Q: What are the two sequences?

A: The target is the outer membrane lipoprotein Blc: MKNLSPLTIVDKVDLSRYLGNWYEIARYPNRFQKGCLKSRATYAMREDGRIAVINECTDEKTGKLRQAKGKAWVVDTTTNAKLKVSFFWPFSGDYWIVELGRDYEYAVIGHPKRTYLWILSRETVMGDDLFDAIVSRLAKQGYDPSRLIRTDHS

The starting design is a 63-residue minibinder: MYEELSKKNKKGYKYVVKEVKKYKGKDKDKYRKKLVKKLVEEGKLAAFFWEGLENGNLDFVDD

Backbone model:
């Protein structure tokens, strides 16, 4: 929070490889996802060069699909790891790719103020060794792992 | 929450966009913040948007 070191990010992201489907493995609590099960995201390139964002989950009370659509764009072309996302134009929020697997098999998304956090995977399951390693590194960057909610995909 | 924010606030954030486009003063950011605060106080925009601007979780999209 106050006096935090700068959040480190991935050195370079190939956006074409980053697109597609991502399942949420864990997240910080946030108002948008209260009551969400099976959270996942889909990213696709738009003709205007921005990224279409579709976030989905299953409402735990009704079992029905909840969907949010937005647009994202890169603000640091050196890395492609700092983006803005807008679901309610003219407002945007920071989307920073903090970690990315060598084969784009997982990603960690954060915010410079550490107020948002997502751990994403191409699969609905992540191995415990990888998950524990990610959590350990995030703790060193000013995140509180005890706040993480593990996402239910059963 | 997305659907609630989208439907209930659509008029509010469209109004912000419209008024900012018409604004001819020098400090557009200060004007936008005052407008968002006013709309929140009037119940025309959810407090979420002002809170986000205050705590740095939200920014305005560049014009």
């Amino acid at each position: 929070m106050k006096n935090l070191s700068p959040l480190t990010i991935v050195d370079k992201v190939d956006l074409s490889r980053y697109l597609g489907n991502w399942y949420e493995i864990a997240r910080y609590p946030n108002r948008f996802q209260k009551g969400c099960l099976k959270s996942r995201a889909t990213y696709a390139m738009r003709e205007d060069g921005r990224i279409a964002v579709i976030n989905e989950c299953t409402d735990e009370k009704t079992g029905k699909l909840r969907q949010a659509k937005g647009k994202a764009w890169v603000v640091d072309t050196t890395t492609n790891a700092k983006l803005k996302v807008s679901f309610f134009w003219p407002f945007s929020g920071d989307y920073w790719i903090v970690e990315l697997g060598r084969d784009y098999e997982y990603a960690v998304i954060g915010h410079p103020k550490r107020t948002y956090l997502w751990i994403l995977s191409r699969e609905t399951v992540m191995g415990d060794d990888l998950f524990d390693a990610i959590v350990s590194r995030l703790a060193k960057q000013g995140y509180d792992p005890s706040r993480l909610i593990r996402t239910d995909h059963s | 929450m997305y659907e609630e924010l989208s439907k209930k606030n659509k008029k509010g954030y469209k109004y912000v966009v419209k008024e900012v486009k018409k604004y001819k003063g020098k400090d557009k950011d200060k004007y936008r913040k005052k407008l968002v605060k006013k709309l929140v106080e009037e119940g025309k925009l959810a407090a979420f948007f002002w809170e986000g601007l205050e705590n740095g979780n939200l920014d305005f999209v560049d014009d």

Q: Where do they meet?

A: Around the target's greasy loop of Phe87, Phe88, Trp89, Pro90 and Phe91, with its Arg31, Phe32, Lys84, Ser92 and Thr115 also involved. Every structure and binding effect here comes from computation, not experiment. Each variant carries swaps in the binder and is compared with the reference, the best design so far.

Q: The binder's Leu53 rests on target Phe91, and its Phe60 on Pro90 and Phe91. With lysine in place of Leu53 and arginine in place of Phe60, is predicted binding worse?

A: Yes, far worse. No reliable pose emerges. Both swaps bring charge to a hydrophobic patch, which probably suits it poorly.

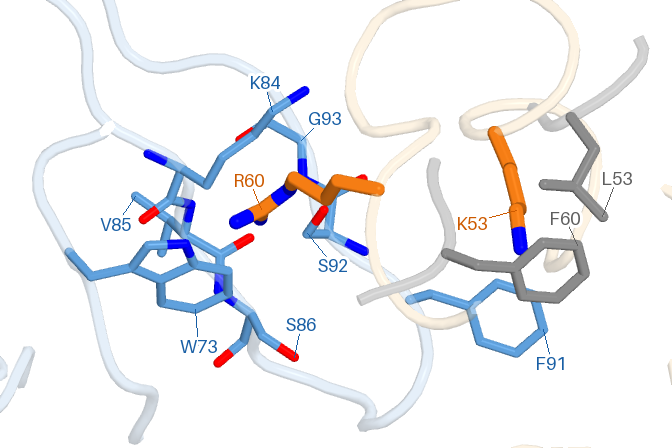
Lysine at 53 and arginine at 60, overlaid near target Phe91 and Ser92, with old side chains gray, new ones orange and target residues blue. In every panel, a dashed line is a polar contact in that particular model; the discussion ignores those that don't recur across predictions.

Q: Leu5 lies against target Phe32 and Phe88, while Gly56 grazes His111 and Lys113. How do phenylalanine in place of Leu5 and glutamate in place of Gly56 affect recognition?

A: Predicted recognition suffers badly, and the binder's placement becomes uncertain. Crowding at 5 or lost flexibility at 56 could be responsible.

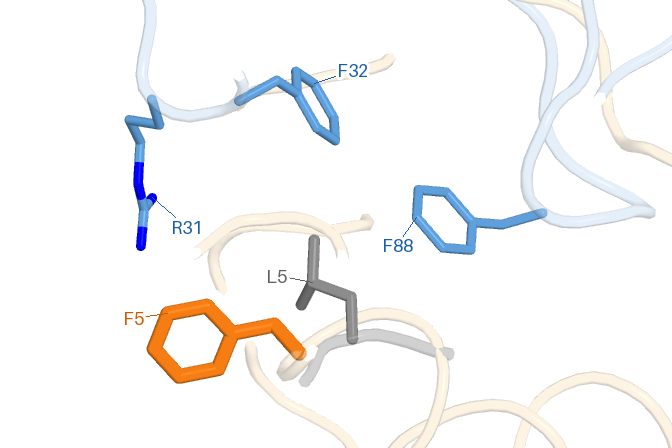
Phenylalanine at 5, overlaid beside target Arg31, Phe32 and Phe88.

Q: Met1 touches target Phe32. Asp59 forms a salt bridge with target Lys84 and pairs backbones with Ser92, near the like-charged Asp94. Suppose we have aspartate in place of Met1 and glutamate in place of Asp59. Is this a poorer binder?

A: No, it is predicted to be far better, and becomes the reference. Asp1 only brushes target Arg31 and Arg66. Glu59 keeps the old interactions and adds a backbone hydrogen bond to Ser92. Elsewhere, binder Tyr13 gains a hydrogen bond to target Trp89's backbone, and Val16 meets Pro90 and Phe91. Glutamate's longer reach may let the backbone settle better, though either swap could contribute.

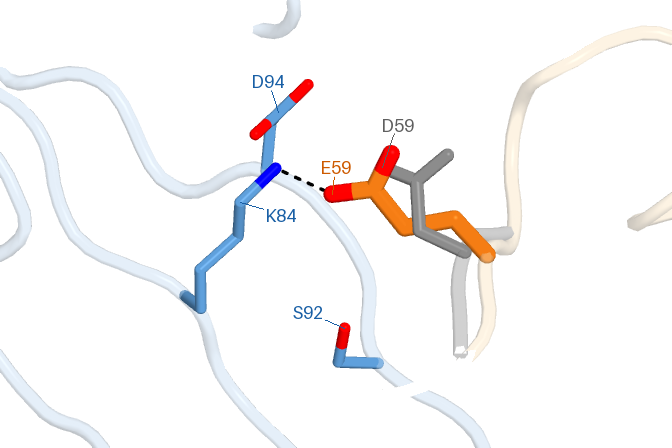
Glutamate in place of Asp59, with target Lys84, Ser92 and Asp94.

Q: Trp50 has no lasting target contact. Val61 touches target Trp73, Trp89 and Pro90, bonding to Pro90's backbone. Does the variant with phenylalanine in place of Trp50 and isoleucine in place of Val61 bind less well?

A: Yes, less well in the prediction. Phe50 also stays off the target, while Ile61 keeps valine's contacts and adds Phe91. The contacts don't explain the loss.

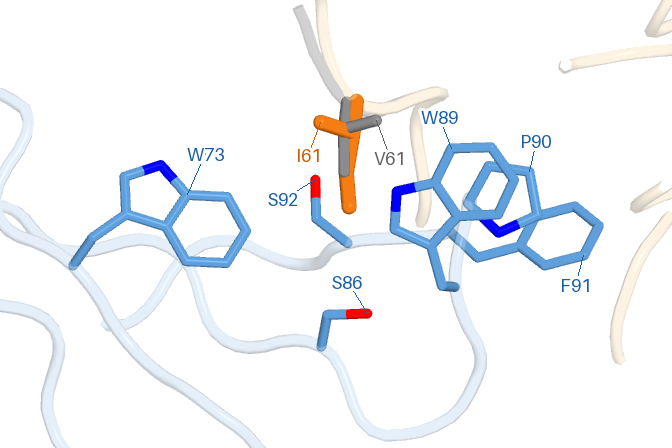
Isoleucine in place of Val61, with target Trp73, Trp89, Pro90 and Phe91.

Q: Phe49 sits against target Phe88 and Phe91, and Glu59 holds Lys84 and Ser92. Would tyrosine in place of Phe49 and aspartate in place of Glu59 strengthen the grip?

A: No, the modelled grip weakens greatly, with no dependable pose. A hydroxyl may be unwelcome among those rings, and the shorter acid may fit less well.

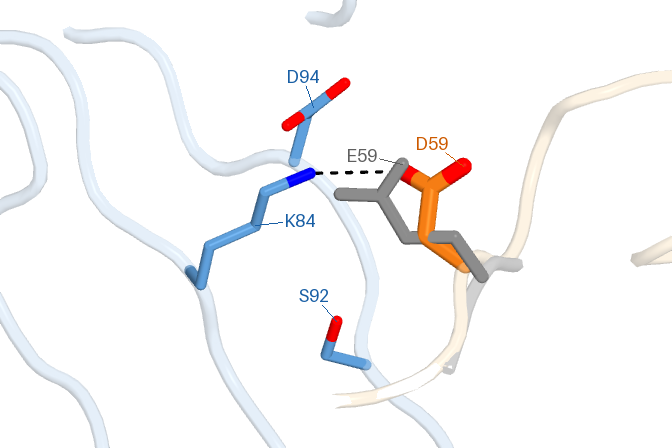
Aspartate in place of Glu59, near target Lys84, Ser92 and Asp94.

Q: Tyr2 touches target Ala68, Phe87 and Phe88. Asn57 hydrogen-bonds to target Thr115 and leans on Tyr116. Is the binder improved by alanine in place of Tyr2 and glycine in place of Asn57?

A: It appears not; predicted binding worsens sharply and the pose is unresolved. Trimming both side chains plausibly removes support at two separate places.

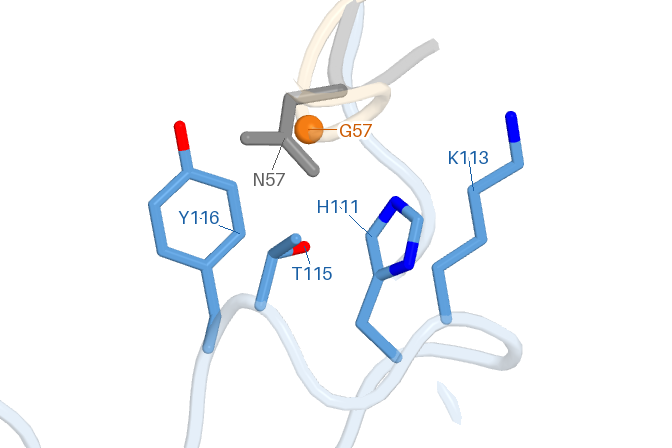
Glycine in place of Asn57, near target Thr115 and Tyr116.

Q: Trp50 stays off the target, and Glu59 pairs with target Lys84. Is the variant with phenylalanine in place of Trp50 and aspartate in place of Glu59 worse at binding?

A: Yes, far worse by the prediction, with no trustworthy pose. Phe50 costs less when paired with Ile61, which casts suspicion on Asp59 without isolating it.

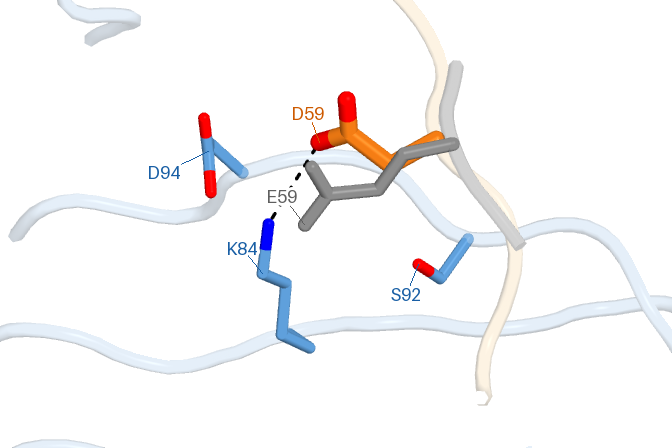
Aspartate at 59, beside target Lys84, Ser92 and Asp94.

Q: Tyr2 meets target Ala68, Phe87 and Phe88, and Phe60 covers Pro90 and Phe91. What do tryptophan in place of Tyr2 and methionine in place of Phe60 do to recognition?

A: Computed recognition falls steeply, and no clear pose forms. Both replacements are hydrophobic, so shape may matter here as much as greasiness.

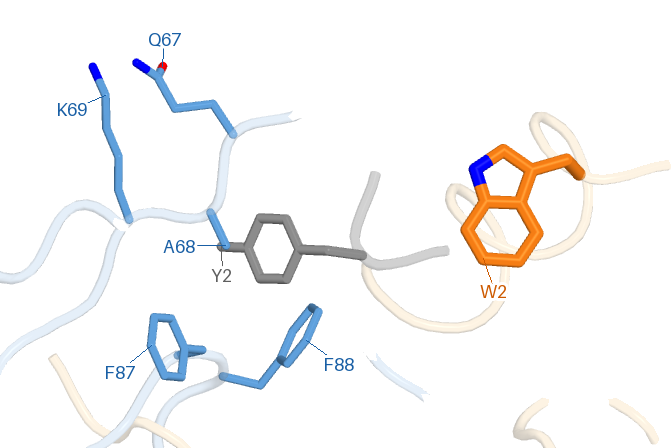
Tryptophan at 2, overlaid near target Ala68, Phe87 and Phe88.

Q: Phe49 spans target Phe88 and Phe91, and Leu53 shares Phe91. Suppose we have valine in place of Phe49 and phenylalanine in place of Leu53. Does the binder become poorer?

A: Yes, much poorer in the model. Both new residues touch target Phe91, but position 49 loses Phe88, and binder Tyr13 and Val20 lose their hydrogen bond and packing, respectively, with Trp89. Moving the bulk along the helix seems to unsettle the fit around the loop.

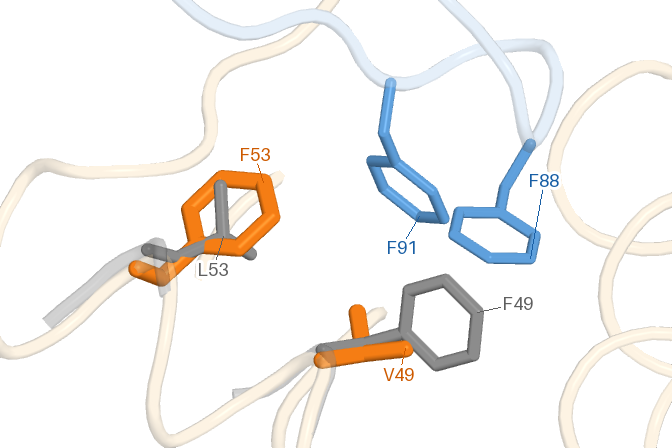
Valine at 49 and phenylalanine at 53, with target Phe88 and Phe91.

Q: Gly56 skims target His111 and Lys113, and Leu58 skims Ser92 and Gly93. With leucine in place of Gly56 and alanine in place of Leu58, does it bind less well?

A: Yes, far less well as predicted, without a convincing pose. Such light contacts explain little; the binder's loop may need these residues for its own shape.

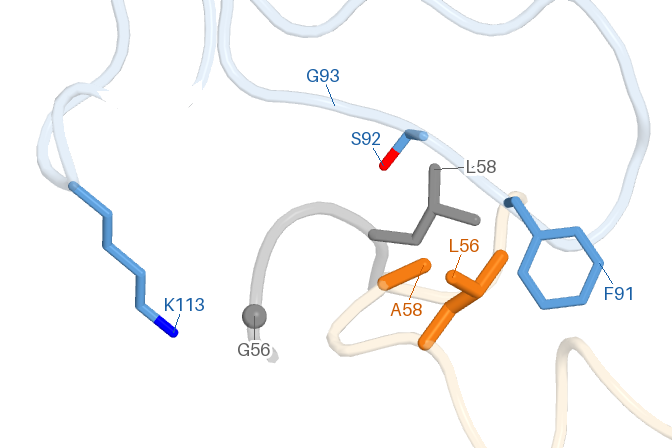
Leucine at 56 and alanine at 58, near target Ser92, Gly93 and Lys113.

Q: Val20 touches target Trp89 and Pro90, while Leu58 hardly reaches Ser92 and Gly93. Would phenylalanine in place of Val20 and tryptophan in place of Leu58 tighten the grip?

A: No, predicted binding stays roughly where it is, and the reference stands. Phe20 keeps the same partners, and Trp58 settles on target Phe32, Phe91 and Ser92. Binder Val16 and Phe60 lose target Pro90, however, so gains and losses may cancel.

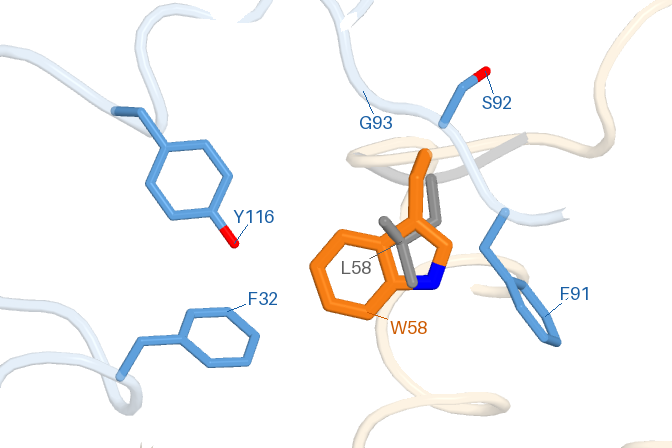
Tryptophan in place of Leu58, with target Phe32, Phe91 and Ser92.

Q: Tyr13 lies on target Phe88 and Trp89, bonding to Trp89's backbone, and Glu59 holds Lys84 and Ser92. Do isoleucine in place of Tyr13 and aspartate in place of Glu59 improve the binder?

A: It appears not; computed binding is far worse. Ile13 merely grazes the target loop and has no hydroxyl to offer. Asp59 keeps the salt bridge but loses the extra bond to Ser92. Every return to Asp59 fares badly, though always alongside another swap.

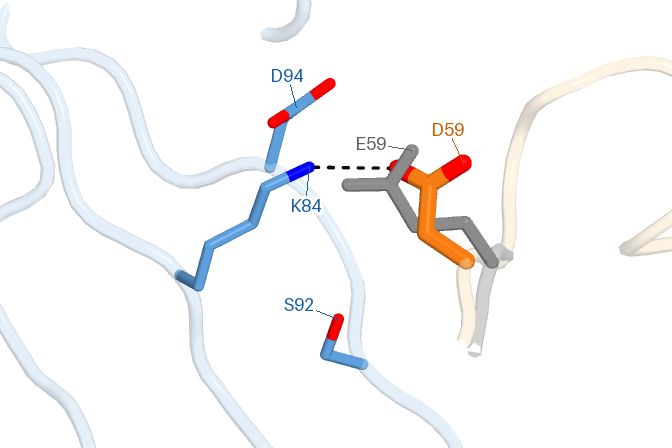
Aspartate replacing Glu59, with target Lys84, Ser92 and Asp94.

Q: Glu3 just brushes target Gln67, and Asn9 has no stable contact. Is the variant with tyrosine in place of Glu3 and glutamate in place of Asn9 worse at binding?

A: No, it is predicted to be better, and becomes the reference. Tyr3 nestles against target Phe32, Ala68, Phe87 and Phe88, while binder Tyr2 leaves Phe88 and gains Gln33 and Asn55. A ring plausibly suits that aromatic cluster, but Glu9, though off the target, may contribute too.

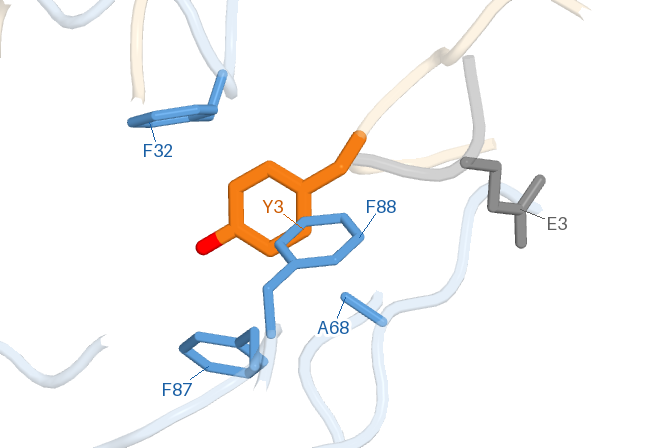
Tyrosine in place of Glu3, with target Phe32, Ala68, Phe87 and Phe88.

Q: Tyr3 occupies that cluster, and Leu53 rests on target Phe91. How do phenylalanine in place of Tyr3 and threonine in place of Leu53 affect recognition?

A: Recognition is predicted to suffer. Phe3 keeps all of tyrosine's partners, but Thr53 scarcely reaches Phe91. The smaller, more polar threonine is the likelier cause.

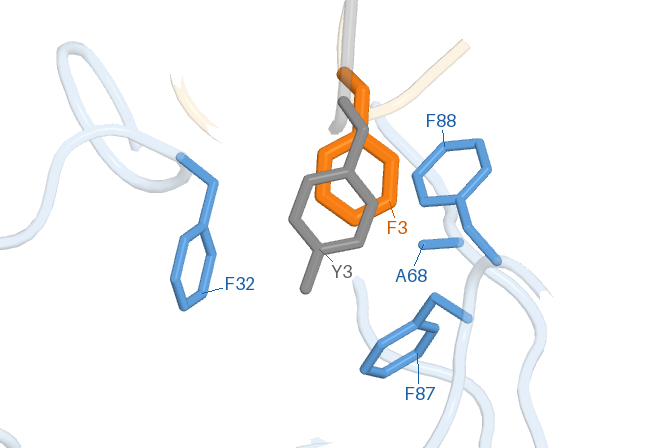
Phenylalanine in place of Tyr3, with target Phe32, Ala68, Phe87 and Phe88.

Q: Val16 touches target Phe91, and Leu58 grazes Phe91, Ser92 and Gly93. Suppose we have proline in place of Val16 and valine in place of Leu58. Is the binder poorer?

A: Yes, far poorer in the prediction. Val58 meets target Phe91, but Pro16 loses steady contact and the pose shifts, pulling binder Tyr2 and Tyr3 off target Ala68. Proline probably distorts the first helix.

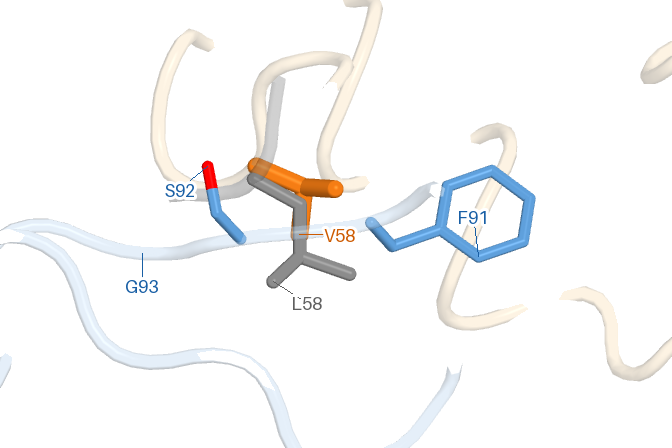
Valine in place of Leu58, with target Phe91, Ser92 and Gly93.

Q: With Tyr3 in the target's aromatic cluster and Leu58 at the edge of its Phe91, do phenylalanine in place of Tyr3 and valine in place of Leu58 make it bind less well?

A: No, about as well in the model, and the reference stays. Phe3 keeps the cluster and Val58 leans on Phe91. Their being tolerated together points to Thr53 and Pro16 as the trouble in the previous pairs.

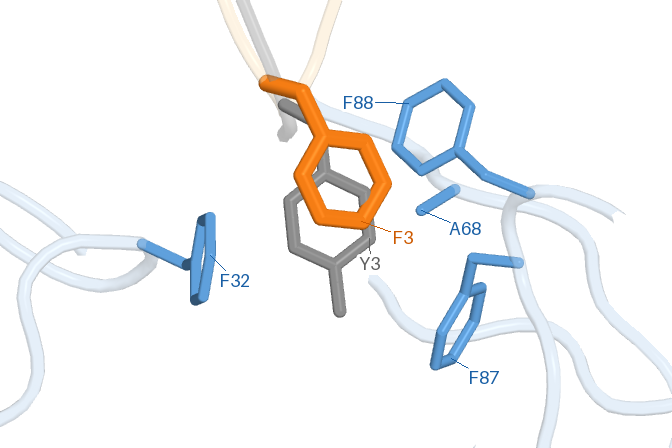
Phenylalanine at 3, among target Phe32, Ala68, Phe87 and Phe88.

Q: Tyr3 touches target Phe32, Ala68, Phe87 and Phe88, and Asn57 holds Thr115 and Tyr116. Would glutamate in place of Tyr3 and lysine in place of Asn57 strengthen the grip?

A: No, the expected grip barely changes, so neither is kept. Glu3 makes no lasting contact. Lys57 still lies on target Thr115 and Tyr116, trading the Thr115 hydrogen bond for a backbone one to His111. Either lysine compensates, or Tyr3 matters less than its contacts suggest.

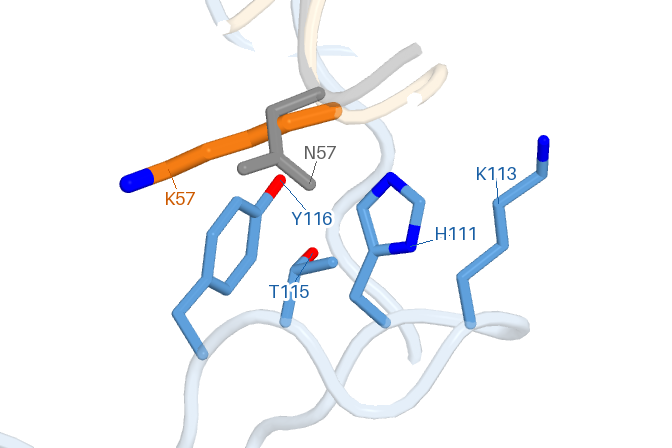
Lysine in place of Asn57, with target His111, Thr115 and Tyr116.

Q: Gly56 barely meets target His111 and Lys113, and Asn57 bonds to Thr115 beside Tyr116. Is the binder improved by aspartate in place of Gly56 and histidine in place of Asn57?

A: It appears not; predicted binding worsens. Asp56 gains a salt bridge with target Lys113 and His57 keeps asparagine's contacts, so the contacts don't account for it. Every variant replacing Gly56 loses ground, perhaps because the loop needs glycine's backbone freedom.

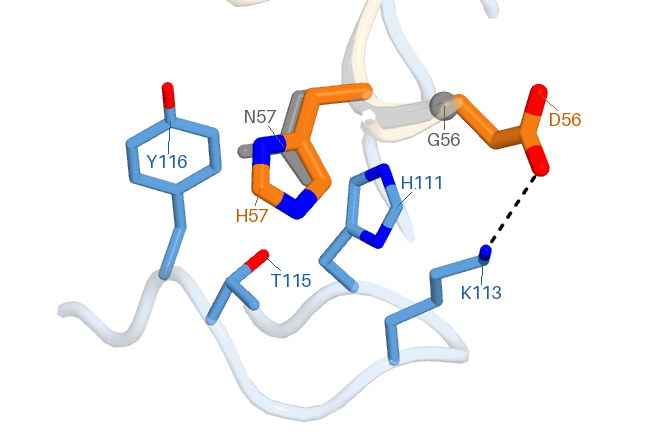
Aspartate at 56 and histidine at 57, with target Lys113, Thr115 and Tyr116.

Q: Which design comes out best?

A: The one carrying Asp1, Tyr3, Glu9 and Glu59. It has a confidently modelled interface and is predicted to bind far better than the start: DYYELSKKEKKGYKYVVKEVKKYKGKDKDKYRKKLVKKLVEEGKLAAFFWEGLENGNLEFVDD

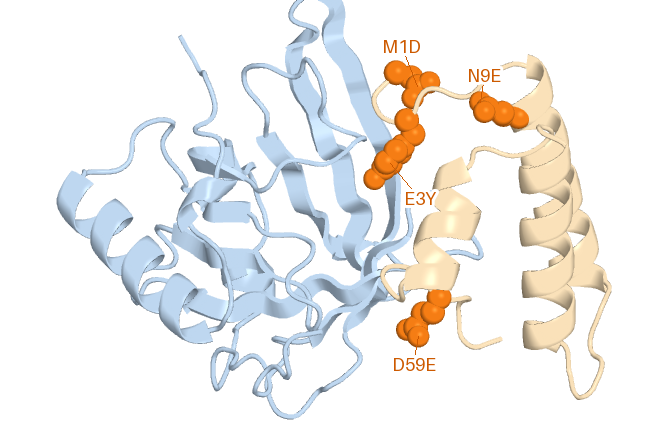
The final complex, with the target pale blue, the binder pale orange and the changed side chains as orange spheres.

Q: What does this target want from a binder?

A: The predictions favor a closely fitted hydrophobic surface around the target's Phe88 to Phe91 loop, supplied by binder Leu5, Val16, Val20, Phe48, Phe49, Leu53, Phe60 and Val61, with Tyr13 bonding to the target's backbone. They favor glutamate at 59, facing target Lys84 and Ser92, tyrosine at 2 and glycine at 56. Positions 3, 57 and 58 look more forgiving: a ring fits at 3 without being essential, asparagine or lysine serves at 57, and leucine, valine or tryptophan at 58.

They disfavor polar or charged residues against target Phe91, reshaping binder positions 49, 53 and 60, proline in the first helix and shortening Glu59. Because the swaps come in pairs, each preference is an inference, and an added contact alone does not promise better predicted binding.